The target is an Rrf2 family transcriptional regulator from Bacillota, possibly a single domain of the full protein. Its binding site combines helical surface with loops and a short stretch of strand. Every structure and every effect on binding described here is inferred by computation, and none has been observed experimentally.

Target sequence: MIHISNKARCGIRIMIYIALDAGTKTTVQDIYTKEDMSKRYLEQIFADLKKNNLVSSIKGKHGGYNITRPYNEITAYDIIVALEGEELTGDIDSKNKDLNQLLDNKLWQPLQSQIQDLLSAITLEALVNDYVGSQTNMFYI

Starting binder, a 66-residue minibinder: PSEEEQYEIAIRKKEKTLARLEEEEKELKKSDSKESKAQLALVRSQMRPVRYILRFLRRQLRLARQ

At the start, the binder's second helix makes most of the contacts, running from the target's T68–Y71 segment past E125, V128 and V132 to M138. The first helix adds hydrogen bonds to the backbone of target L20 and A22. Each round alters the binder and is compared with the baseline, the best design up to that point.

## Round 1: A41R/P49V

Predicted affinity is much higher with A41R/P49V, and the pair becomes the baseline. In helix 2, A41 rested against target P70, whereas arginine reaches target E73 and forms a salt bridge. V49 keeps the proline's contact with target V128 and adds Y71. Charge pairing, extra nonpolar packing and the removal of a mid-helix proline could all contribute, but their shares cannot be separated.

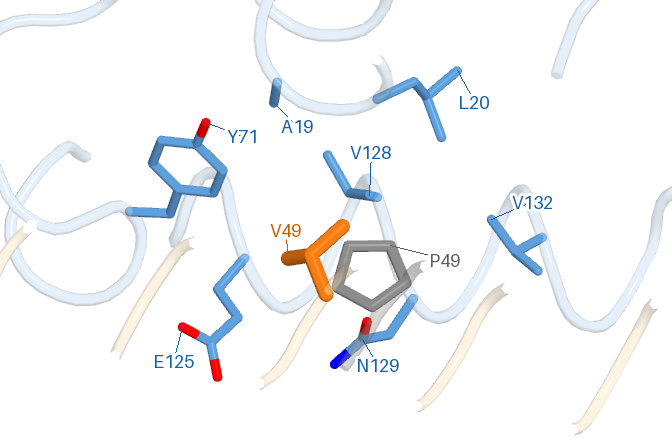
P49V with target Y71, E125 and V128; in the close-ups, the old side chain is gray, the new one orange and target residues blue. Here and below, any dashes link polar atoms that lie close in one sampled model; the discussion ignores those that don't recur across predictions.

## Round 2: S45P

S45P is predicted to weaken binding. The helix 2 serine packs against target P70 and hydrogen-bonds to E125 and the Y71 backbone. Proline only packs against Y71. Losing the hydroxyl probably matters, and proline may also strain the helix.

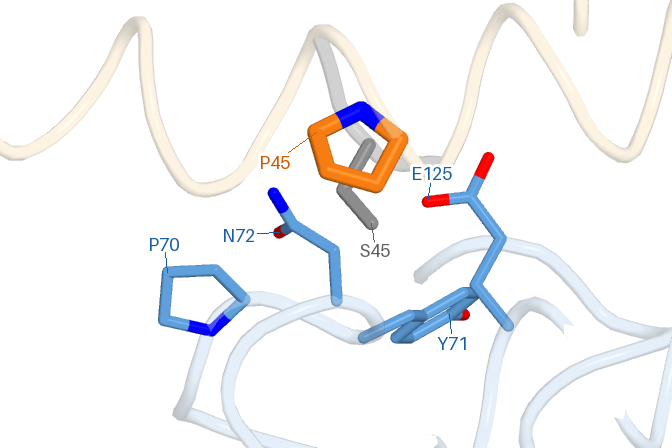
S45P beside target P70, Y71 and E125.

## Round 3: A10E

With A10E, predicted affinity is essentially unchanged, and the baseline stays. This helix 1 alanine only grazes target M138, and glutamate finds no lasting partner, so there seems to be little to lose or gain.

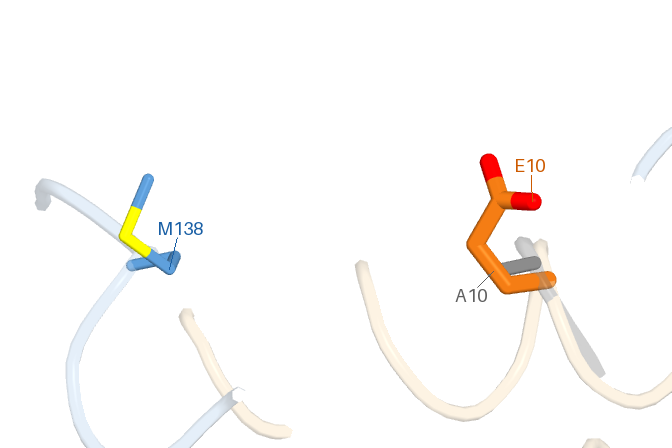
A10E near target M138.

## Round 4: L21F/R48M

L21F/R48M is predicted to weaken binding sharply. In helix 1, F21 packs against target A22, which leucine hardly reached. In helix 2, M48 still lies against target E125 but cannot form arginine's salt bridge. Binder K14, R20 and S45 also lose hydrogen bonds. The missing charge is a plausible cause, though phenylalanine may share responsibility.

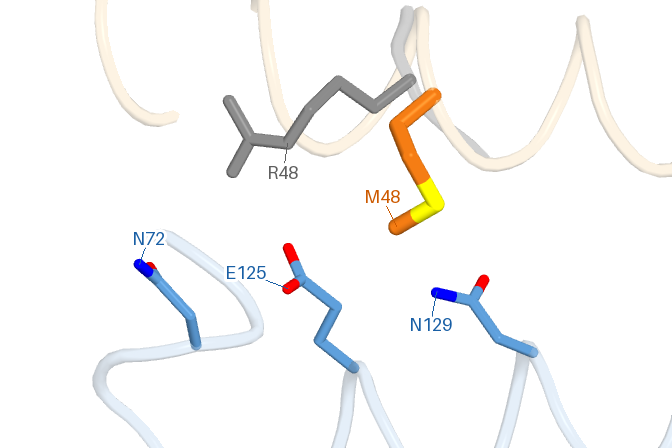
R48M with target N72, E125 and N129.

## Round 5: Y52F/I53Y

Y52F/I53Y leaves predicted affinity about level and is not kept. In helix 2, F52 packs against target N129 and V132 as tyrosine did, suggesting the hydroxyl adds little. Y53 retains isoleucine's contacts with target L20 and V132 and adds I141, without a net benefit for the pair.

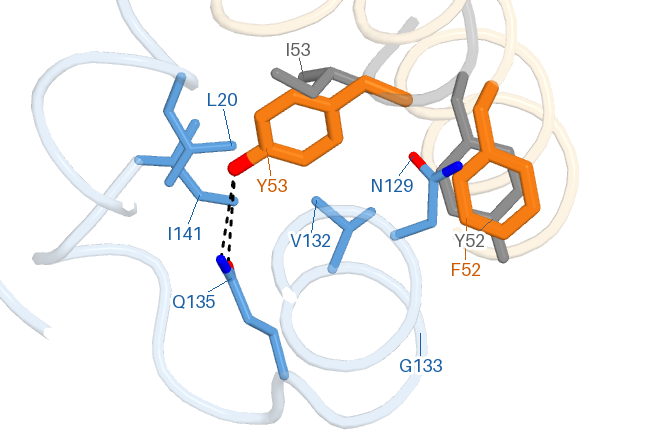
Y52F/I53Y with target L20, N129, V132 and I141.

## Round 6: L42R

L42R makes no appreciable difference to predicted binding, so leucine stays. Arginine keeps this helix 2 position's packing against target T68 and R69 and adds P70, but its charge finds no partner. Binder S45 loses its hydrogen bond to target E125, a first sign that this bond may be dispensable.

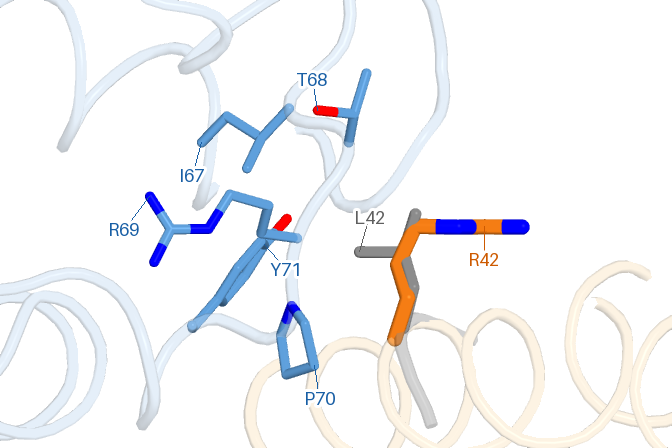
L42R along target T68, R69 and P70.

## Round 7: R48P

Predicted affinity is lower with R48P. The salt bridge to target E125 disappears, and proline makes no steady contact in its place. This fits a need for positive charge here, although disruption of the helix could also contribute.

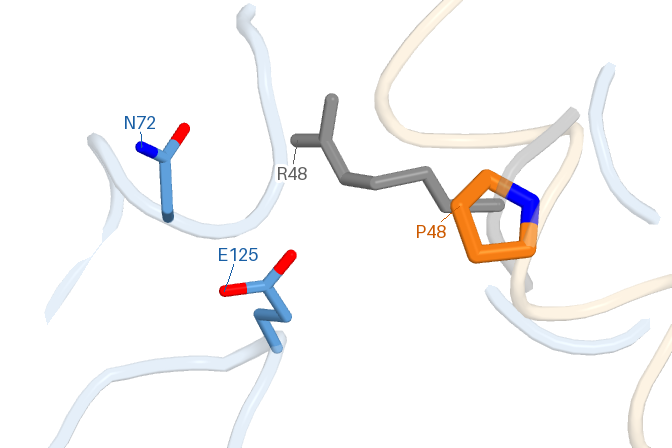
R48P opposite target N72 and E125.

## Round 8: L42W/S45V

L42W/S45V gives much lower predicted affinity, and the complex cannot be modelled with confidence. Leucine had packed against target T68 and R69, and serine had hydrogen-bonded to E125 and the Y71 backbone. Tryptophan adds bulk and valine removes the hydroxyl, but without a reliable pose neither can be singled out.

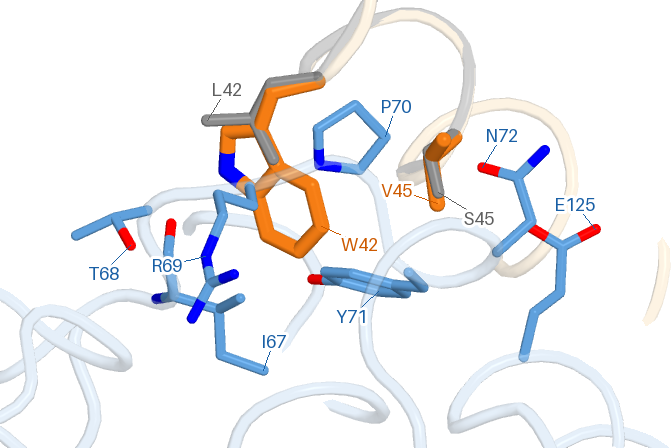
L42W/S45V laid onto the baseline's pose, near target T68, R69, P70 and Y71.

## Round 9: S45G

S45G is predicted to weaken binding. Glycine gives up serine's packing against target P70 and its hydrogen bonds, leaving no steady contact. As with proline, the loss suggests that the hydroxyl is useful, though glycine also tends to loosen a helix.

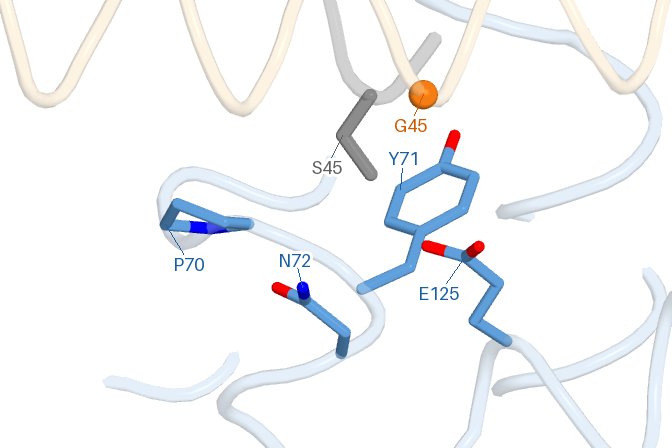
S45G facing target P70, Y71 and E125.

## Round 10: Y52A

Y52A is predicted to strengthen binding and joins the baseline. Tyrosine packed against target N129 and V132, which alanine only brushes. Elsewhere, binder R41 and L42 gain packing against target P70, and R48 against E125, while the S45 bond to E125 and some other packing are lost. Removing the ring may let the helix settle more favorably, and alanine itself suits a helix.

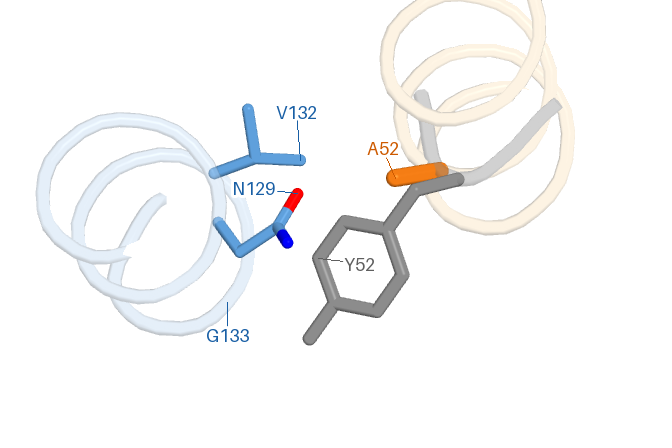
Y52A beside target N129 and V132.

## Round 11: S45E/A52F

With S45E/A52F, predicted affinity is far lower. E45 keeps serine's packing and its hydrogen bond to the target Y71 backbone, but brings a negative charge close to target E125. F52 puts a ring back against target V132. Repulsion is a likely cost, and the ring may also undo the gain from alanine.

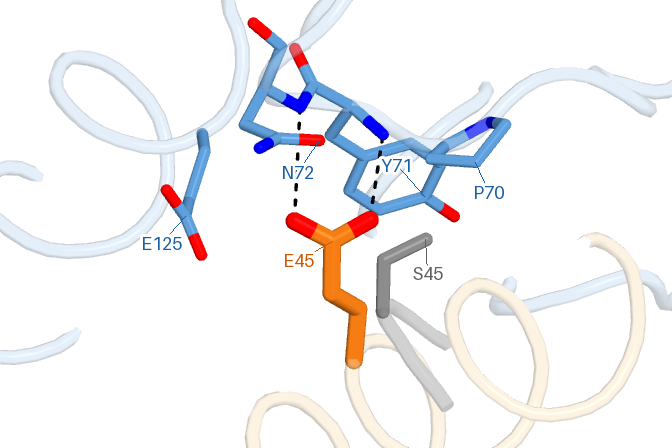
S45E with target P70, Y71 and E125.

## Round 12: F56H

Predicted affinity holds roughly steady with F56H, which is not adopted. Late in helix 2, phenylalanine covers target V132, Q135–M138 and I141. Histidine packs only against V132 and Q135 but hydrogen-bonds to the Q135 backbone, while helix 1 shifts from target M138 to F139. These new contacts may offset the smaller footprint.

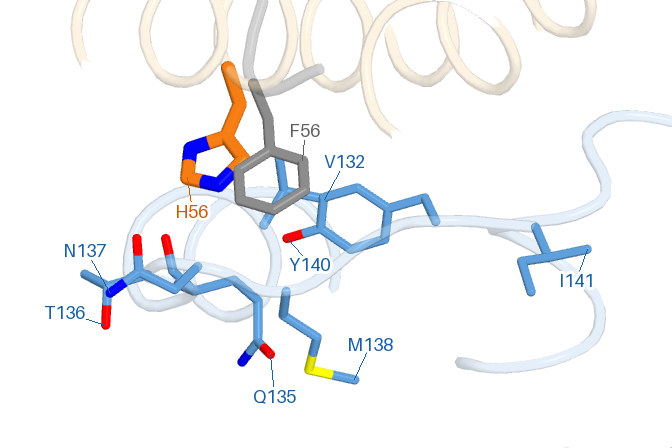
F56H with target V132, Q135, M138 and I141.

## Round 13: K14L/F56I

K14L/F56I lowers predicted affinity. In helix 1, leucine cannot make lysine's hydrogen bond to the target L20 backbone and has no stable contact. I56 retains only target M138 from phenylalanine's broad patch. Either loss could account for the result.

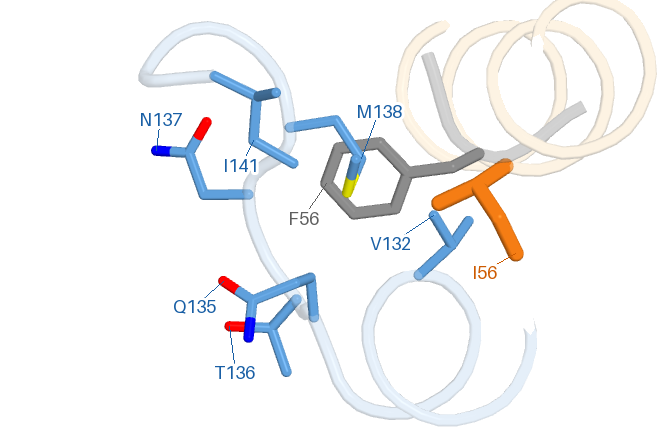
F56I with target V132, Q135, M138 and I141.

## Round 14: L21N

L21N has little effect on predicted binding, and leucine is retained. Both side chains make only glancing contact with target A22, which probably explains why exchanging nonpolar for polar matters so little.

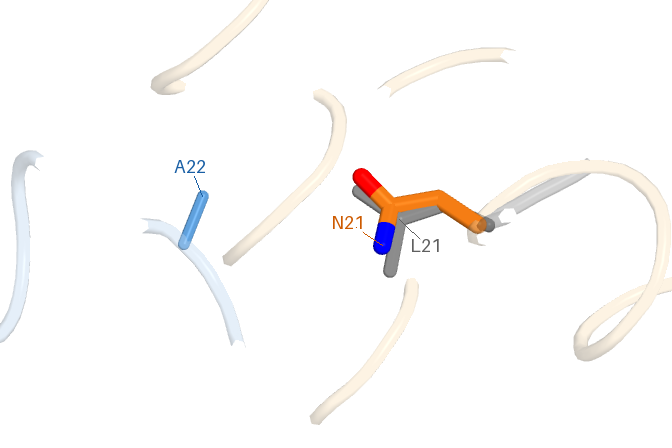
L21N near target A22.

## Round 15: L42Y

Predicted affinity is higher with L42Y, which is carried forward. Leucine packed against target R69, P70 and Y71. Tyrosine lies along I67–P70 and hydrogen-bonds to the I67 backbone, while binder T17, R20 and L21 gain contacts with target G23. A flat ring tipped with a hydroxyl seems to suit this segment, supplying a backbone bond that arginine did not make.

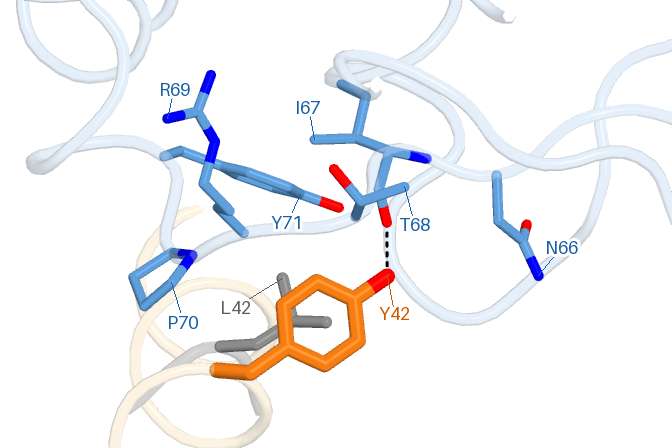
L42Y along target I67, T68, R69 and P70.

## Round 16: Q46R

Q46R is predicted to weaken binding substantially. The helix 2 glutamine packs against target A22 and Y71. Arginine keeps Y71 but moves from A22 to G23, forming no salt bridge. Binder K14 loses its bond to the target L20 backbone, and L21 and S45 lose packing, suggesting that the longer, charged side chain unsettles both helices at the interface.

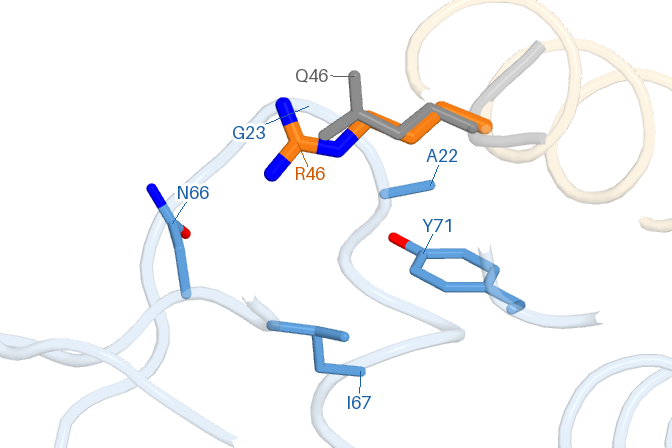
Q46R with target A22, G23 and Y71.

## Round 17: Q60H

After Q60H, predicted affinity is about the same, and the baseline stands. Near the end of helix 2, both residues pack against target T136. This peripheral position appears to accept either polar side chain.

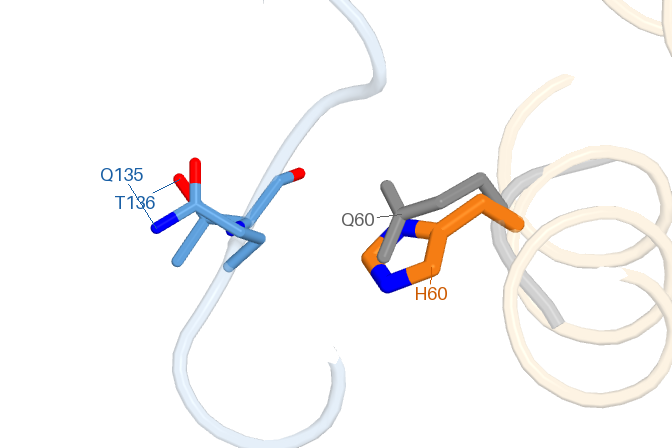
Q60H beside target Q135 and T136.

## Round 18: R48K

R48K reduces predicted affinity. Arginine both packs against target E125 and forms a salt bridge with it, whereas lysine scarcely reaches it. Binder S45 and Q46 also lose packing against target Y71. Positive charge alone appears insufficient, and arginine's reach and broad guanidinium group probably matter.

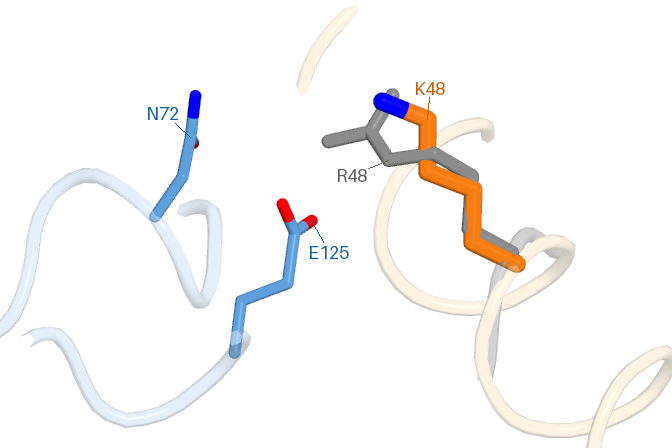
R48K opposite target N72 and E125.

## Round 19: L21S/I53K

L21S/I53K is predicted to weaken binding greatly. S21 loses leucine's contact with target G23. K53 keeps target I141 but loses L20, and the hydrogen bonds from binder K14 and R20 to the target backbone disappear. A charge on this nonpolar patch is a likely cause. However, position 21 packs more closely now than when it tolerated asparagine, so serine may contribute.

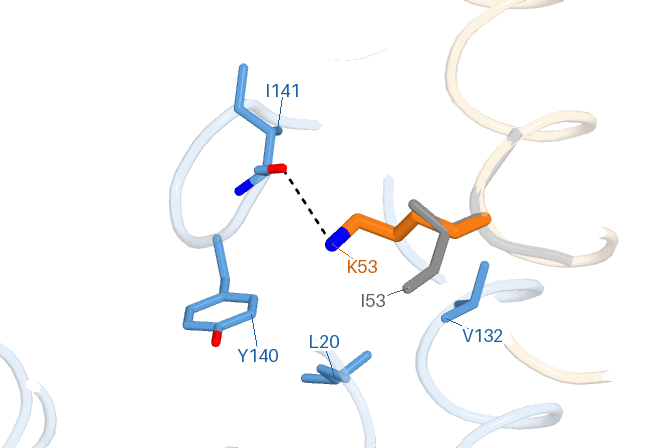
I53K with target L20, V132 and I141.

## The final design and what the target favors

The best design is the baseline from round 15, carrying A41R/L42Y/P49V/Y52A. Its interface is modelled with confidence, and its predicted affinity is much higher than that of the starting binder.

Final sequence: PSEEEQYEIAIRKKEKTLARLEEEEKELKKSDSKESKAQLRYVRSQMRVVRAILRFLRRQLRLARQ

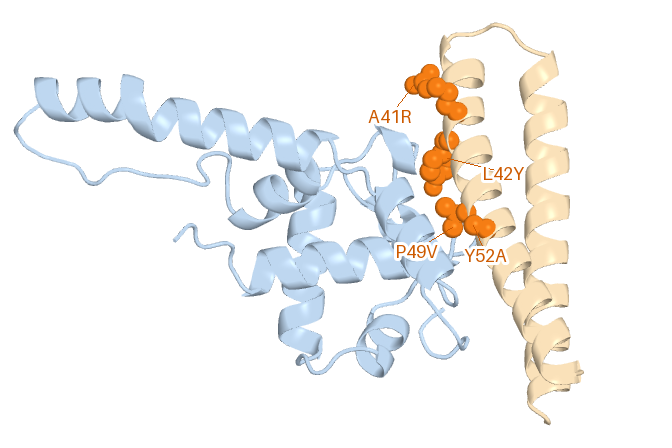
The final complex, with the target pale blue, the binder pale orange and side chains that differ from the start as orange spheres.

The predictions favor an interface carried by binder helix 2. At one end, they favor tyrosine at 42 along target I67–P70, serine at 45 against the Y71 backbone, and glutamine at 46 between target A22 and Y71. Arginine is preferred at 48, paired with target E125. R41 pairs with target E73 and V49 packs against A22, Y71 and V128, although these two are supported only as a pair.

Farther along, the models favor a small residue at 52 and an uncharged, largely nonpolar one at 53, against target L20 and I141. At 56, either phenylalanine or histidine serves against the target's V132–M138 stretch. In helix 1, the K14 bond to the target L20 backbone looks worth preserving, since several variants with lower predicted affinity lose it. Binder positions 10 and 60 tolerate the changes tried.

The predictions argue against proline or glycine at 45, arginine at 46, and proline or lysine at 48. With less certainty, because the evidence comes from paired substitutions, they also disfavor tryptophan at 42, valine or glutamate at 45, methionine at 48 and lysine at 53.